# Side-chain preferences of a minibinder against a DUF4176 protein

The target is a DUF4176 domain-containing protein from Enterobacterales.

Target sequence: MRIKEKDGALIDVYAVYWINGKLYFYGLIKDYGLSAFDVDEVKVVDSSMSGEFIFFEDGVFFKPLIAEGLLDDLIEEDLESYRRFIEILKEKEKEKEKEKIDPDFY

Starting binder sequence: EIRIPANDRGALSKYGLYVMRDPDTGKQVLAAYDKKTGKWYRIPFDGKEFVLTLLSERKQAVFLAQARAIAERRANDPEFRRLYFQ

This is the structural model for those sequences.
């Protein structure tokens, strides 16, 4: 899922959740972690959900955020948790690329 | 179709919310179960609203079966229960 800020910056989204009836996104900020974005302050440019998402509490979260306990640490900008999250994303991309290979093409 | 604004969380309270697997694509989709009527909807998000679209009769049965399997697994599997609240 991807959103665009007013200045044109593109942000990849890994959670969609409600707080007091208002919808927010957790978007990945390069070299920092997850930041909260108000649905009314951004534009959704890709509403598709890539990877495995789950309902958790009052939102939809990318499963590793919950299963590996990374969510709070990424919000607090913990560098070790950021590096772990990037490793997970790289492994998911490798799995996707392997699925694109068609051995019967020849 | 039923349109619910993103900031109208209360309007979604009458539905059970799920992540389900679409039998035609094998991909995950967001779904809503109307507790009063027993009907299942897809709930695509267009950036401002959830657009509840009634599922075909075939998908009604498939999504109901998935919900029953989720409920059974939540009752019998502590690790699954911790990750999947609904």
């Amino acid at each position: 899922m991807r959103i665009k800020e007013k200045d044109g910056a593109l942000i990849d989204v890994y959670a969609v959740y409600w707080i007091n009836g208002k919808l927010y996104f957790y978007g990945l900020i390069k070299d920092y972690g997850l930041s909260a974005f108000d649905v009314d302050e951004v534009k959704v440019v890709d509403s598709s959900m890539s990877g495995e998402f789950i309902f958790f509490e009052d939102g939809v979260f990318f499963k590793p955020l919950i299963a590996e306990g990374l969510l709070d640490d990424l919000i607090e900008e913990d560098l070790e948790s950021y590096r772990r999250f990037i490793e997970i994303l790289k492994e998911k991309e490798k799995e996707k690329e392997k699925e694109k290979i068609d051995p019967d093409f020849y | 179709e039923i349109r619910i604004p993103a900031n109208d969380r209360g309007a979604l309270s009458k539905y059970g919310l799920y992540v389900m697997r679409d039998p035609d694509t094998g991909k995950q989709v967001l779904a809503a179960y109307d507790k009063k009527t027993g009907k299942w909807y897809r709930i695509p998000f267009d950036g401002k609203e959830f657009v509840l679209t009634l599922l075909s009769e075939r998908k009604q049965a498939v999504f109901l079966a998935q919900a029953r399997a989720i409920a059974e697994r939540r009752a019998n599997d502590p690790e699954f229960r911790r990750l999947y609240f609904q």

All structures and outcomes described here are computational predictions, and none has been tested experimentally.

## The binder's sheet and first helix

Step 1 introduces L17I into the starting design, which serves as the initial reference. Binder L17 lies in strand 2, against target F55. The mutation is predicted to weaken binding and is set aside. The variant cannot be placed reliably on the target, so its contacts are unknown. Isoleucine is as large as leucine but branches closer to the backbone, which suggests that shape matters here.

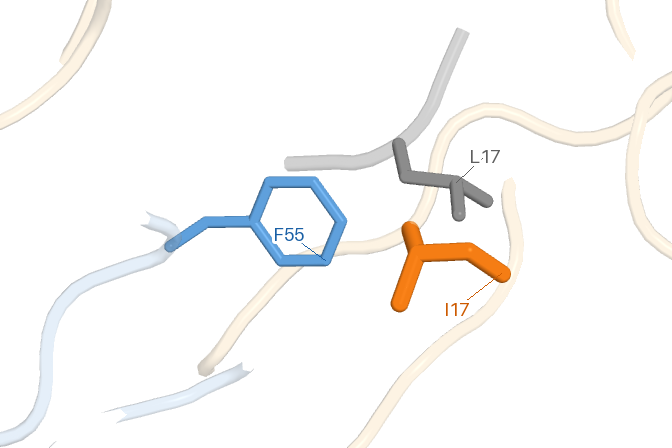
Binder mutation L17I beside target F55, with the old side chain in gray, the new one in orange and target residues in blue. Here and below, any dashes link polar atoms that lie close in one sampled model; the text follows the consensus of the predictions, so the two can differ.

Step 2 makes R9K in helix 1, where the binder's arginine rests against target W18 and G21 and forms a salt bridge with D58. Binding is predicted to weaken greatly, and the reference stands. No dependable pose emerges. Since lysine keeps the positive charge, the reach or the flat guanidinium group of arginine probably contributes as well.

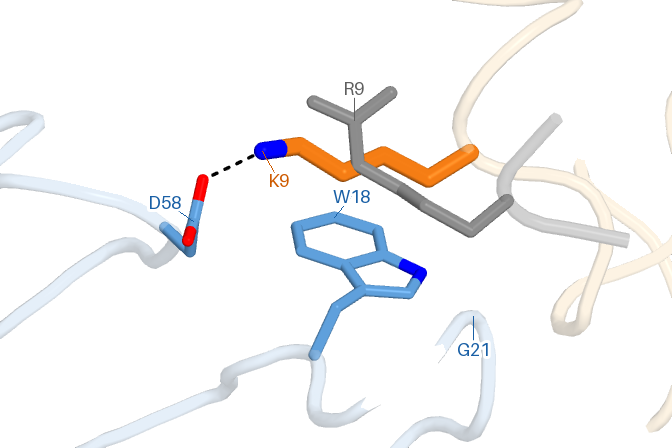
Binder mutation R9K with target W18, G21 and D58.

Step 3 combines L30D and F45M. Binder L30, in strand 3, contacts target F55 and V60, while the binder's loop residue F45 meets target M1 and L23. The pair is predicted to weaken binding sharply and is dropped. The arrangement of the complex becomes uncertain. Placing a carboxylate against nonpolar side chains is a plausible cost, but its effect cannot be separated from the loss of the aromatic ring.

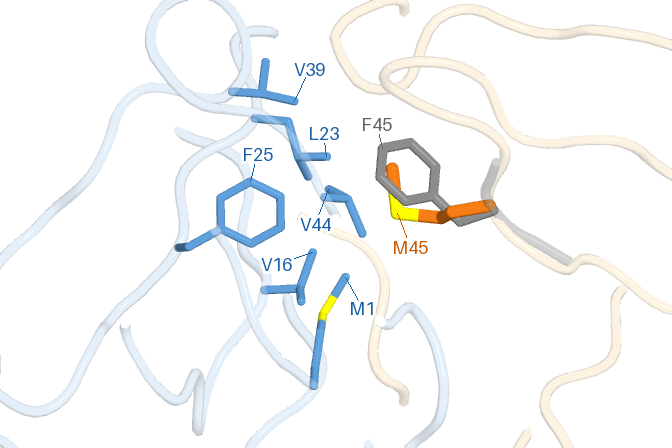
Binder mutation F45M, with the variant laid onto the earlier pose, among target M1, V16, L23, F25, V39 and V44.

## The C-terminal tail and the helix 1 salt bridge

In step 4, F85P replaces a phenylalanine in the binder's tail that only grazes target F55, F56 and E57. This mutation is predicted to strengthen binding, and the variant becomes the reference. The proline settles against target F56. Binder V19 gains a backbone hydrogen bond to target Y106, and binder Q28 and F45 gain contacts with target F53 and F25, respectively, although binder L30 loses target F55. Proline restricts the backbone and may hold the tail in a useful position.

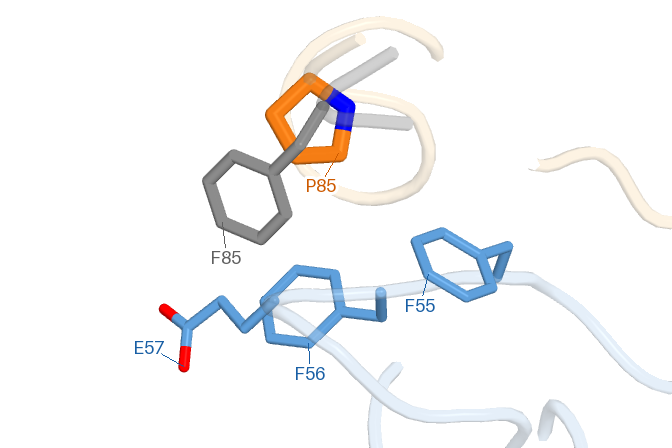
Binder mutation F85P with target F55, F56 and E57.

Step 5 applies R9K to this new reference, in which the arginine still touches target W18 and G21 and pairs with D58. The change is predicted to weaken binding, so arginine stays. Lysine preserves the salt bridge and the W18 contact but no longer meets G21. Nearby, binder N7 loses its contact with target K22 and its hydrogen bonds to the L23 backbone and D40. Arginine may therefore help to seat the neighbouring loop in a way that charge alone does not.

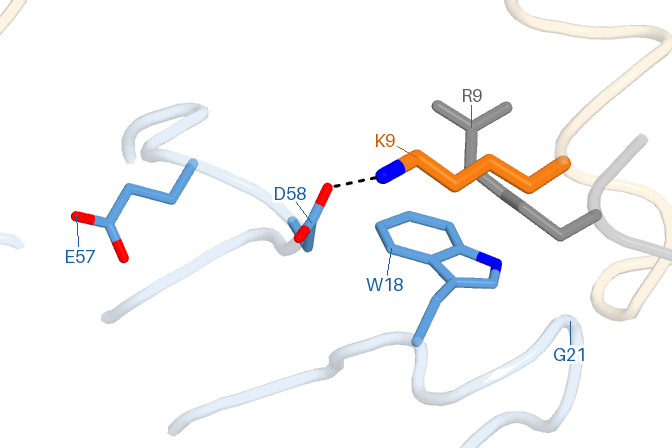
Binder mutation R9K with target W18, G21, E57 and D58.

Step 6, Y84A, shortens a binder tail residue that lies against target I54 and Y106. It is predicted to weaken binding substantially and is not retained. The variant has no trustworthy placement, but a methyl group is unlikely to span the two target side chains that the tyrosine ring reaches.

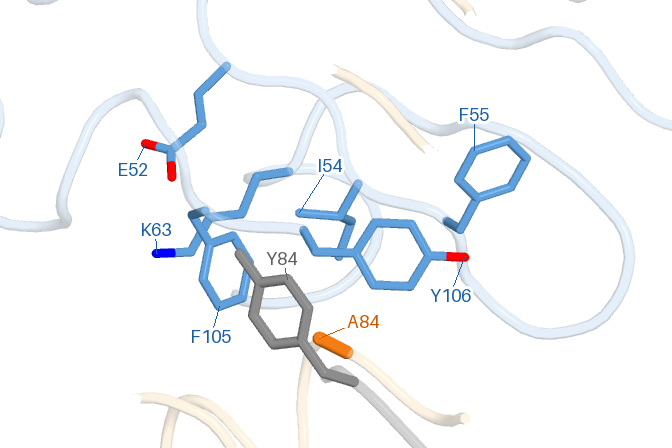
Binder mutation Y84A amid target residues including I54, F105 and Y106.

## Helix 2 and the binder's loops and sheet

Step 7 introduces Q66F in helix 2, where the binder's glutamine contacts target Y106. Binding is predicted to strengthen, and F66 joins P85 in the reference. Phenylalanine keeps the same partner, and an aromatic ring plausibly suits that tyrosine better than a polar amide does. Elsewhere, binder A6, L30 and F45 gain contacts with target V39, F55 and M1, respectively. Binder V19 gives up its hydrogen bond to target Y106, and binder F45 leaves target F25.

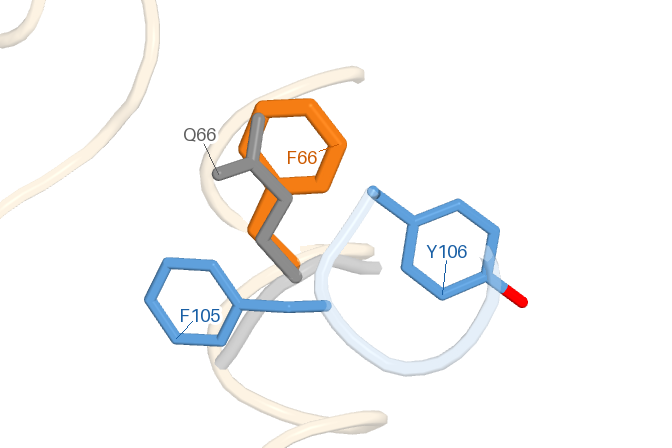
Binder mutation Q66F with target F105 and Y106.

Step 8 makes F45I at a binder loop position that now touches target M1, V16, W18 and V60. The mutation is predicted to weaken binding greatly, leaving the reference unchanged. Of those partners, isoleucine keeps only W18. The binder also shifts, and its A6, Q28 and L30 lose packing against target V39, F53 and F55. The broad phenyl ring appears to fill this largely nonpolar site better than a smaller, branched side chain.

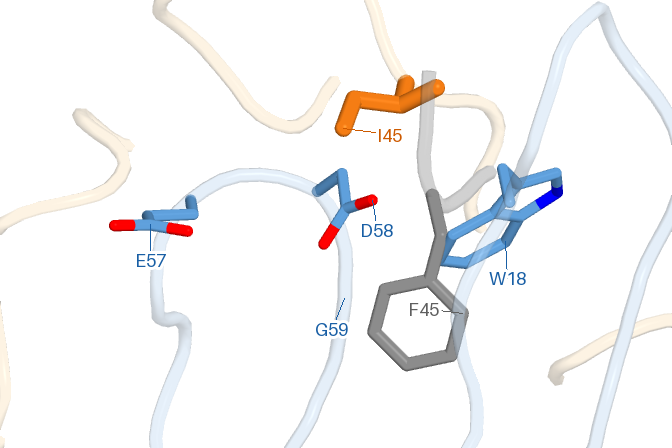
Binder mutation F45I, with the old binder laid onto the new pose, near target W18, E57, D58 and G59.

Step 9 pairs R21W with P85V. Binder R21, in strand 2, contacts target I101, and binder P85 rests on target F56. Together the mutations are predicted to weaken binding severely, and neither is kept. The binder adopts a different pose, in which the tryptophan has no consistent partner and the valine merely brushes target R2, D12, K90 and E93. Either the bulky ring or a more flexible tail could be responsible.

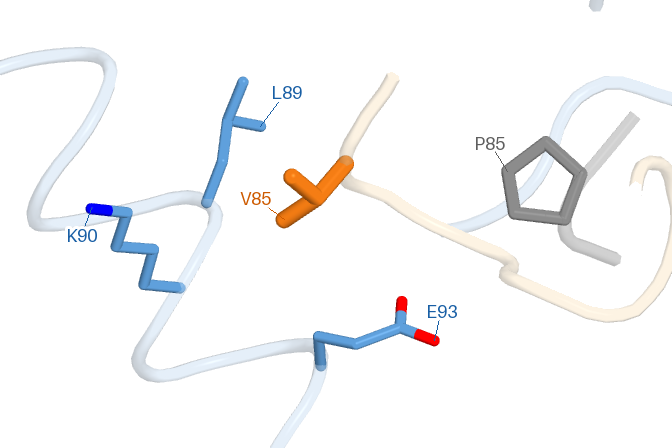
Binder mutation P85V, with the old binder laid onto the new pose, near target L89, K90 and E93.

In step 10, L17F enlarges the binder residue facing target F55, while R73L replaces a helix 2 arginine that touches target D104. This combination is predicted to weaken binding by a wide margin and is discarded. Without a reliable pose, the cause remains open: the ring may crowd F55, and leucine may be a poor neighbour for the acidic D104.

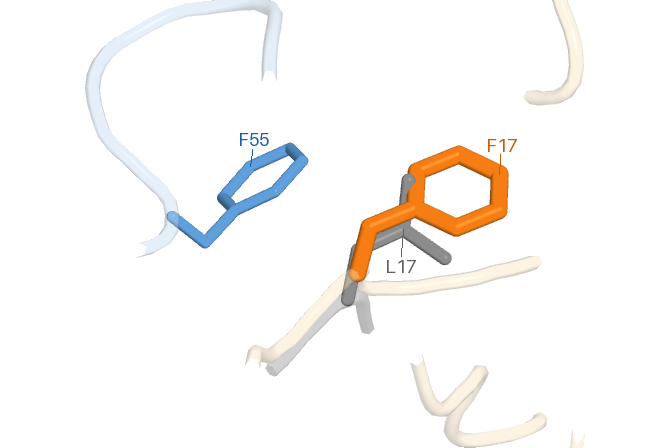
Binder mutation L17F, with the variant laid onto the earlier pose, beside target F55.

Step 11 brings together M20L and F66Y. Binder M20, in strand 2, has no persistent target contact, whereas binder F66 lies against target Y106. The two are predicted to strengthen binding, and both enter the reference. Binder Y66 now meets target F105, and binder L20 lightly touches target F105 and Y106. Binder R21 gains contacts with target P103 and F105, including a hydrogen bond between its backbone and that of F105. Closer engagement of the target's C-terminal segment may explain the gain, though neither mutation can be credited alone.

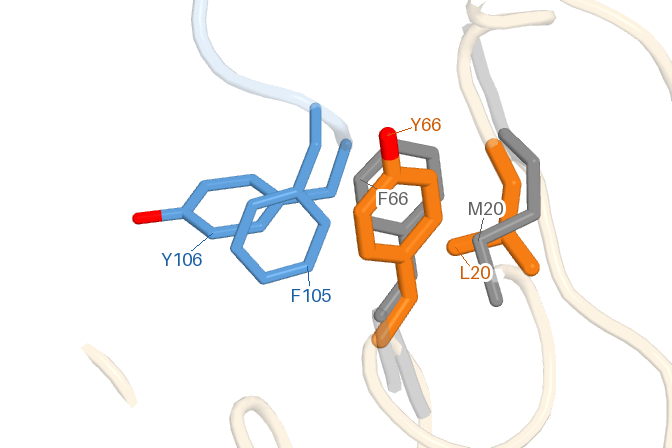
Binder mutations F66Y and M20L with target F105 and Y106.

## Helix 3 and strands 2 and 3

Step 12 makes L83Y in helix 3, where the binder's leucine sits against I66 and A67 of a target helix. Binding is predicted to weaken sharply, so leucine remains. Tyrosine keeps both partners and adds target I54, and binder Y66 gains target Y106. However, binder R21 loses its hydrogen bonds to the backbone of target D104 and F105, along with its packing against F105. The larger side chain may disturb the hold on the target's C-terminus at a cost that outweighs any local gain.

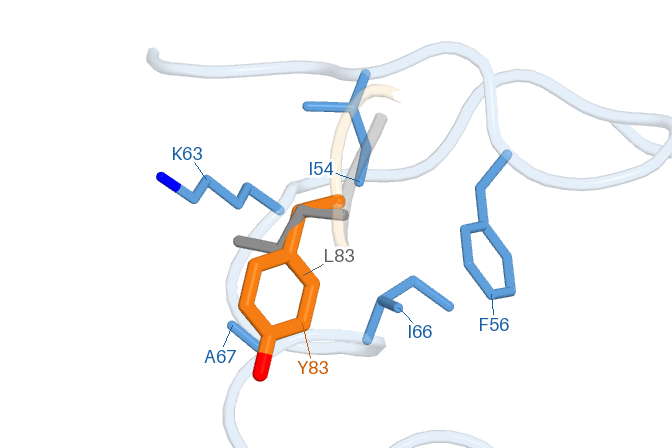
Binder mutation L83Y with target I54, F56, K63, I66 and A67.

Step 13 introduces R21P. The binder's arginine lies along target P103 and F105, hydrogen-bonds to the D104 backbone and pairs its own backbone with that of F105. The mutation is predicted to weaken binding greatly and is not carried forward. Proline makes no lasting target contact, and binder Q28, L30 and F45 lose packing against target F53, F55 and W18, despite some gains elsewhere. Proline lacks both a backbone NH and a long polar side chain, and it probably distorts the strand too.

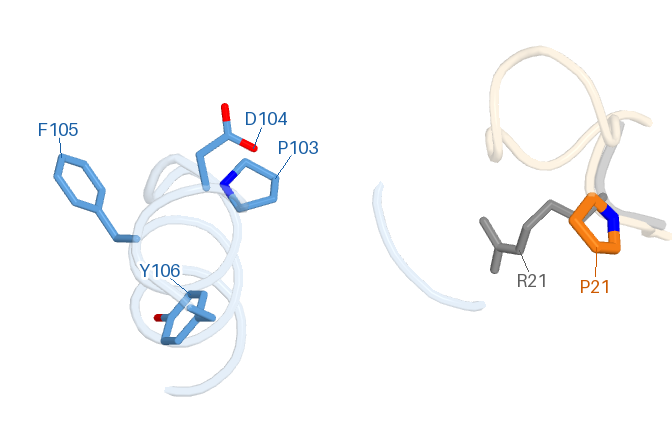
Binder mutation R21P with target P103, D104, F105 and Y106.

In step 14, F80V replaces a ring in the binder's helix 3 that contacts target Y106. The reference is retained, as the change is predicted to weaken binding substantially. Valine finds no regular partner, the pose shifts, and binder A6, N7 and R9 lose interactions with target V39, D40 and D58, respectively. Valine is probably too short to reach Y106, and it is also less favourable in a helix.

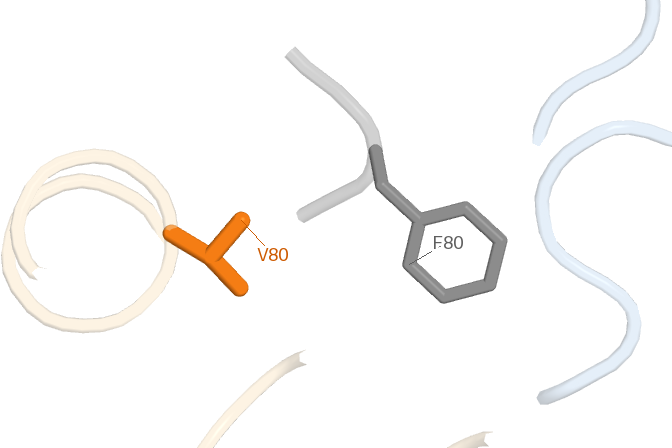
Binder mutation F80V, with the old binder laid onto the new pose and no target residue close enough to be drawn.

Step 15, L17Y, returns to the strand 2 leucine that faces target F55. It is predicted to weaken binding severely and is set aside. Tyrosine touches target M49 and F55 and forms a backbone-to-backbone hydrogen bond with M49, but it does so in a different pose. Taken with the other substitutions here, this suggests that the original arrangement is closely fitted to leucine.

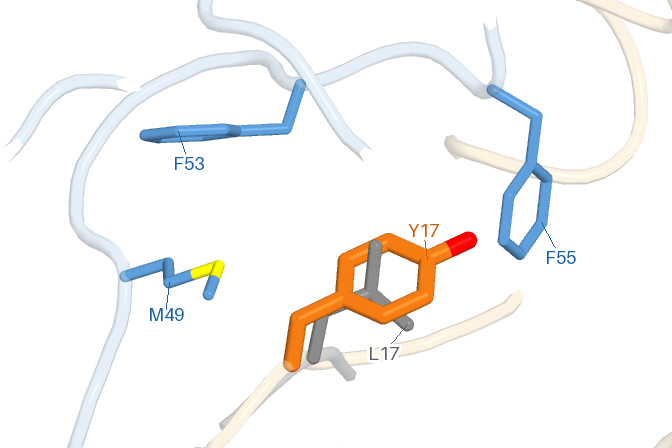
Binder mutation L17Y, with the old binder laid onto the new pose, near target M49, F53 and F55.

Step 16 makes L30F in strand 3, at another binder leucine in contact with target F55. Binding is predicted to weaken greatly, and the reference holds. The ring meets target M49 and V60 instead of F55. Binder Q28 gains a hydrogen bond to the target G51 backbone and binder Y66 reaches target Y106. In exchange, binder R9 and V19 lose packing against target D58 and V60, and binder R21 loses its hydrogen bond to target D104. The added bulk seems to unsettle the wider interface.

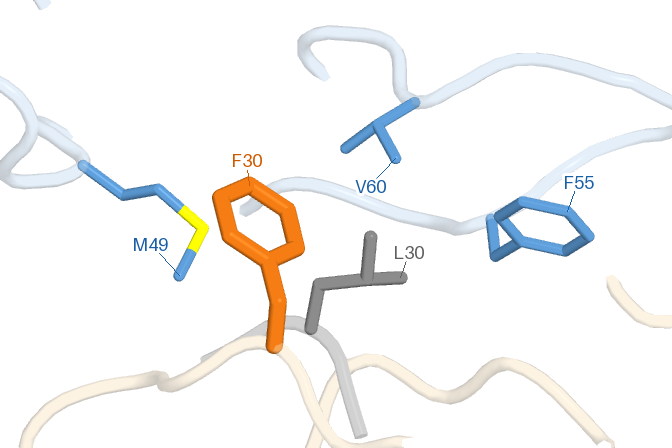
Binder mutation L30F with target M49, F55 and V60.

## The interface as a whole

The best design is the reference established in step 11. It differs from the start by M20L, Q66Y and F85P, which together are predicted to strengthen binding greatly, and its interface is modelled with confidence.

Final binder sequence: EIRIPANDRGALSKYGLYVLRDPDTGKQVLAAYDKKTGKWYRIPFDGKEFVLTLLSERKQAVFLAYARAIAERRANDPEFRRLYPQ

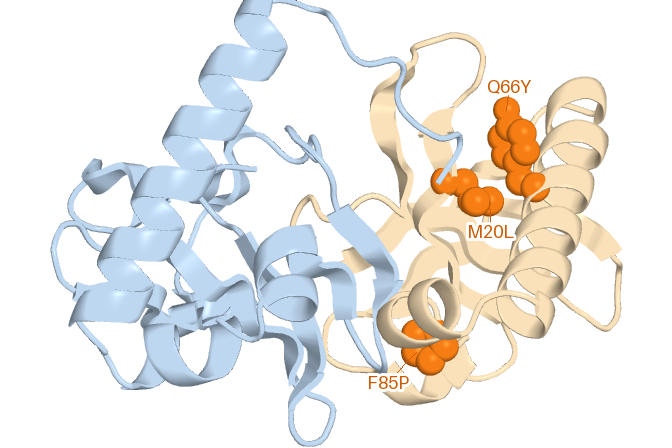
The whole final complex, with the target in pale blue, the binder in pale orange and the side chains that differ from the start as orange spheres.

The predictions favour closely fitted nonpolar side chains over the target's strands: leucines at binder positions 17 and 30 against target F55, and phenylalanine at binder position 45 against target V16, W18 and V60. At binder position 9 they prefer arginine to lysine for engaging target W18 and D58. Binder A6, N7, V19, Q28 and F50 also line this surface, although no step tests alternatives to them.

Around the target's C-terminal F105 and Y106, the predictions favour aromatic residues at binder positions 66, 80 and 84, with arginine at 21 hydrogen-bonding to the target backbone. Tyrosine at 66 is supported over phenylalanine only in combination with leucine at 20. Leucine at binder position 83 suits target I66 and A67, and proline at 85 suits the tail beside target F56.

The changes to avoid, according to these predictions, are replacing the binder's rings at 45, 80 or 84 with smaller side chains, enlarging its leucines at 17, 30 or 83 into aromatics, and placing proline in the strand at 21. Even conservative exchanges such as L17I and R9K are expected to weaken binding, so side-chain shape appears to matter alongside hydrophobicity and charge.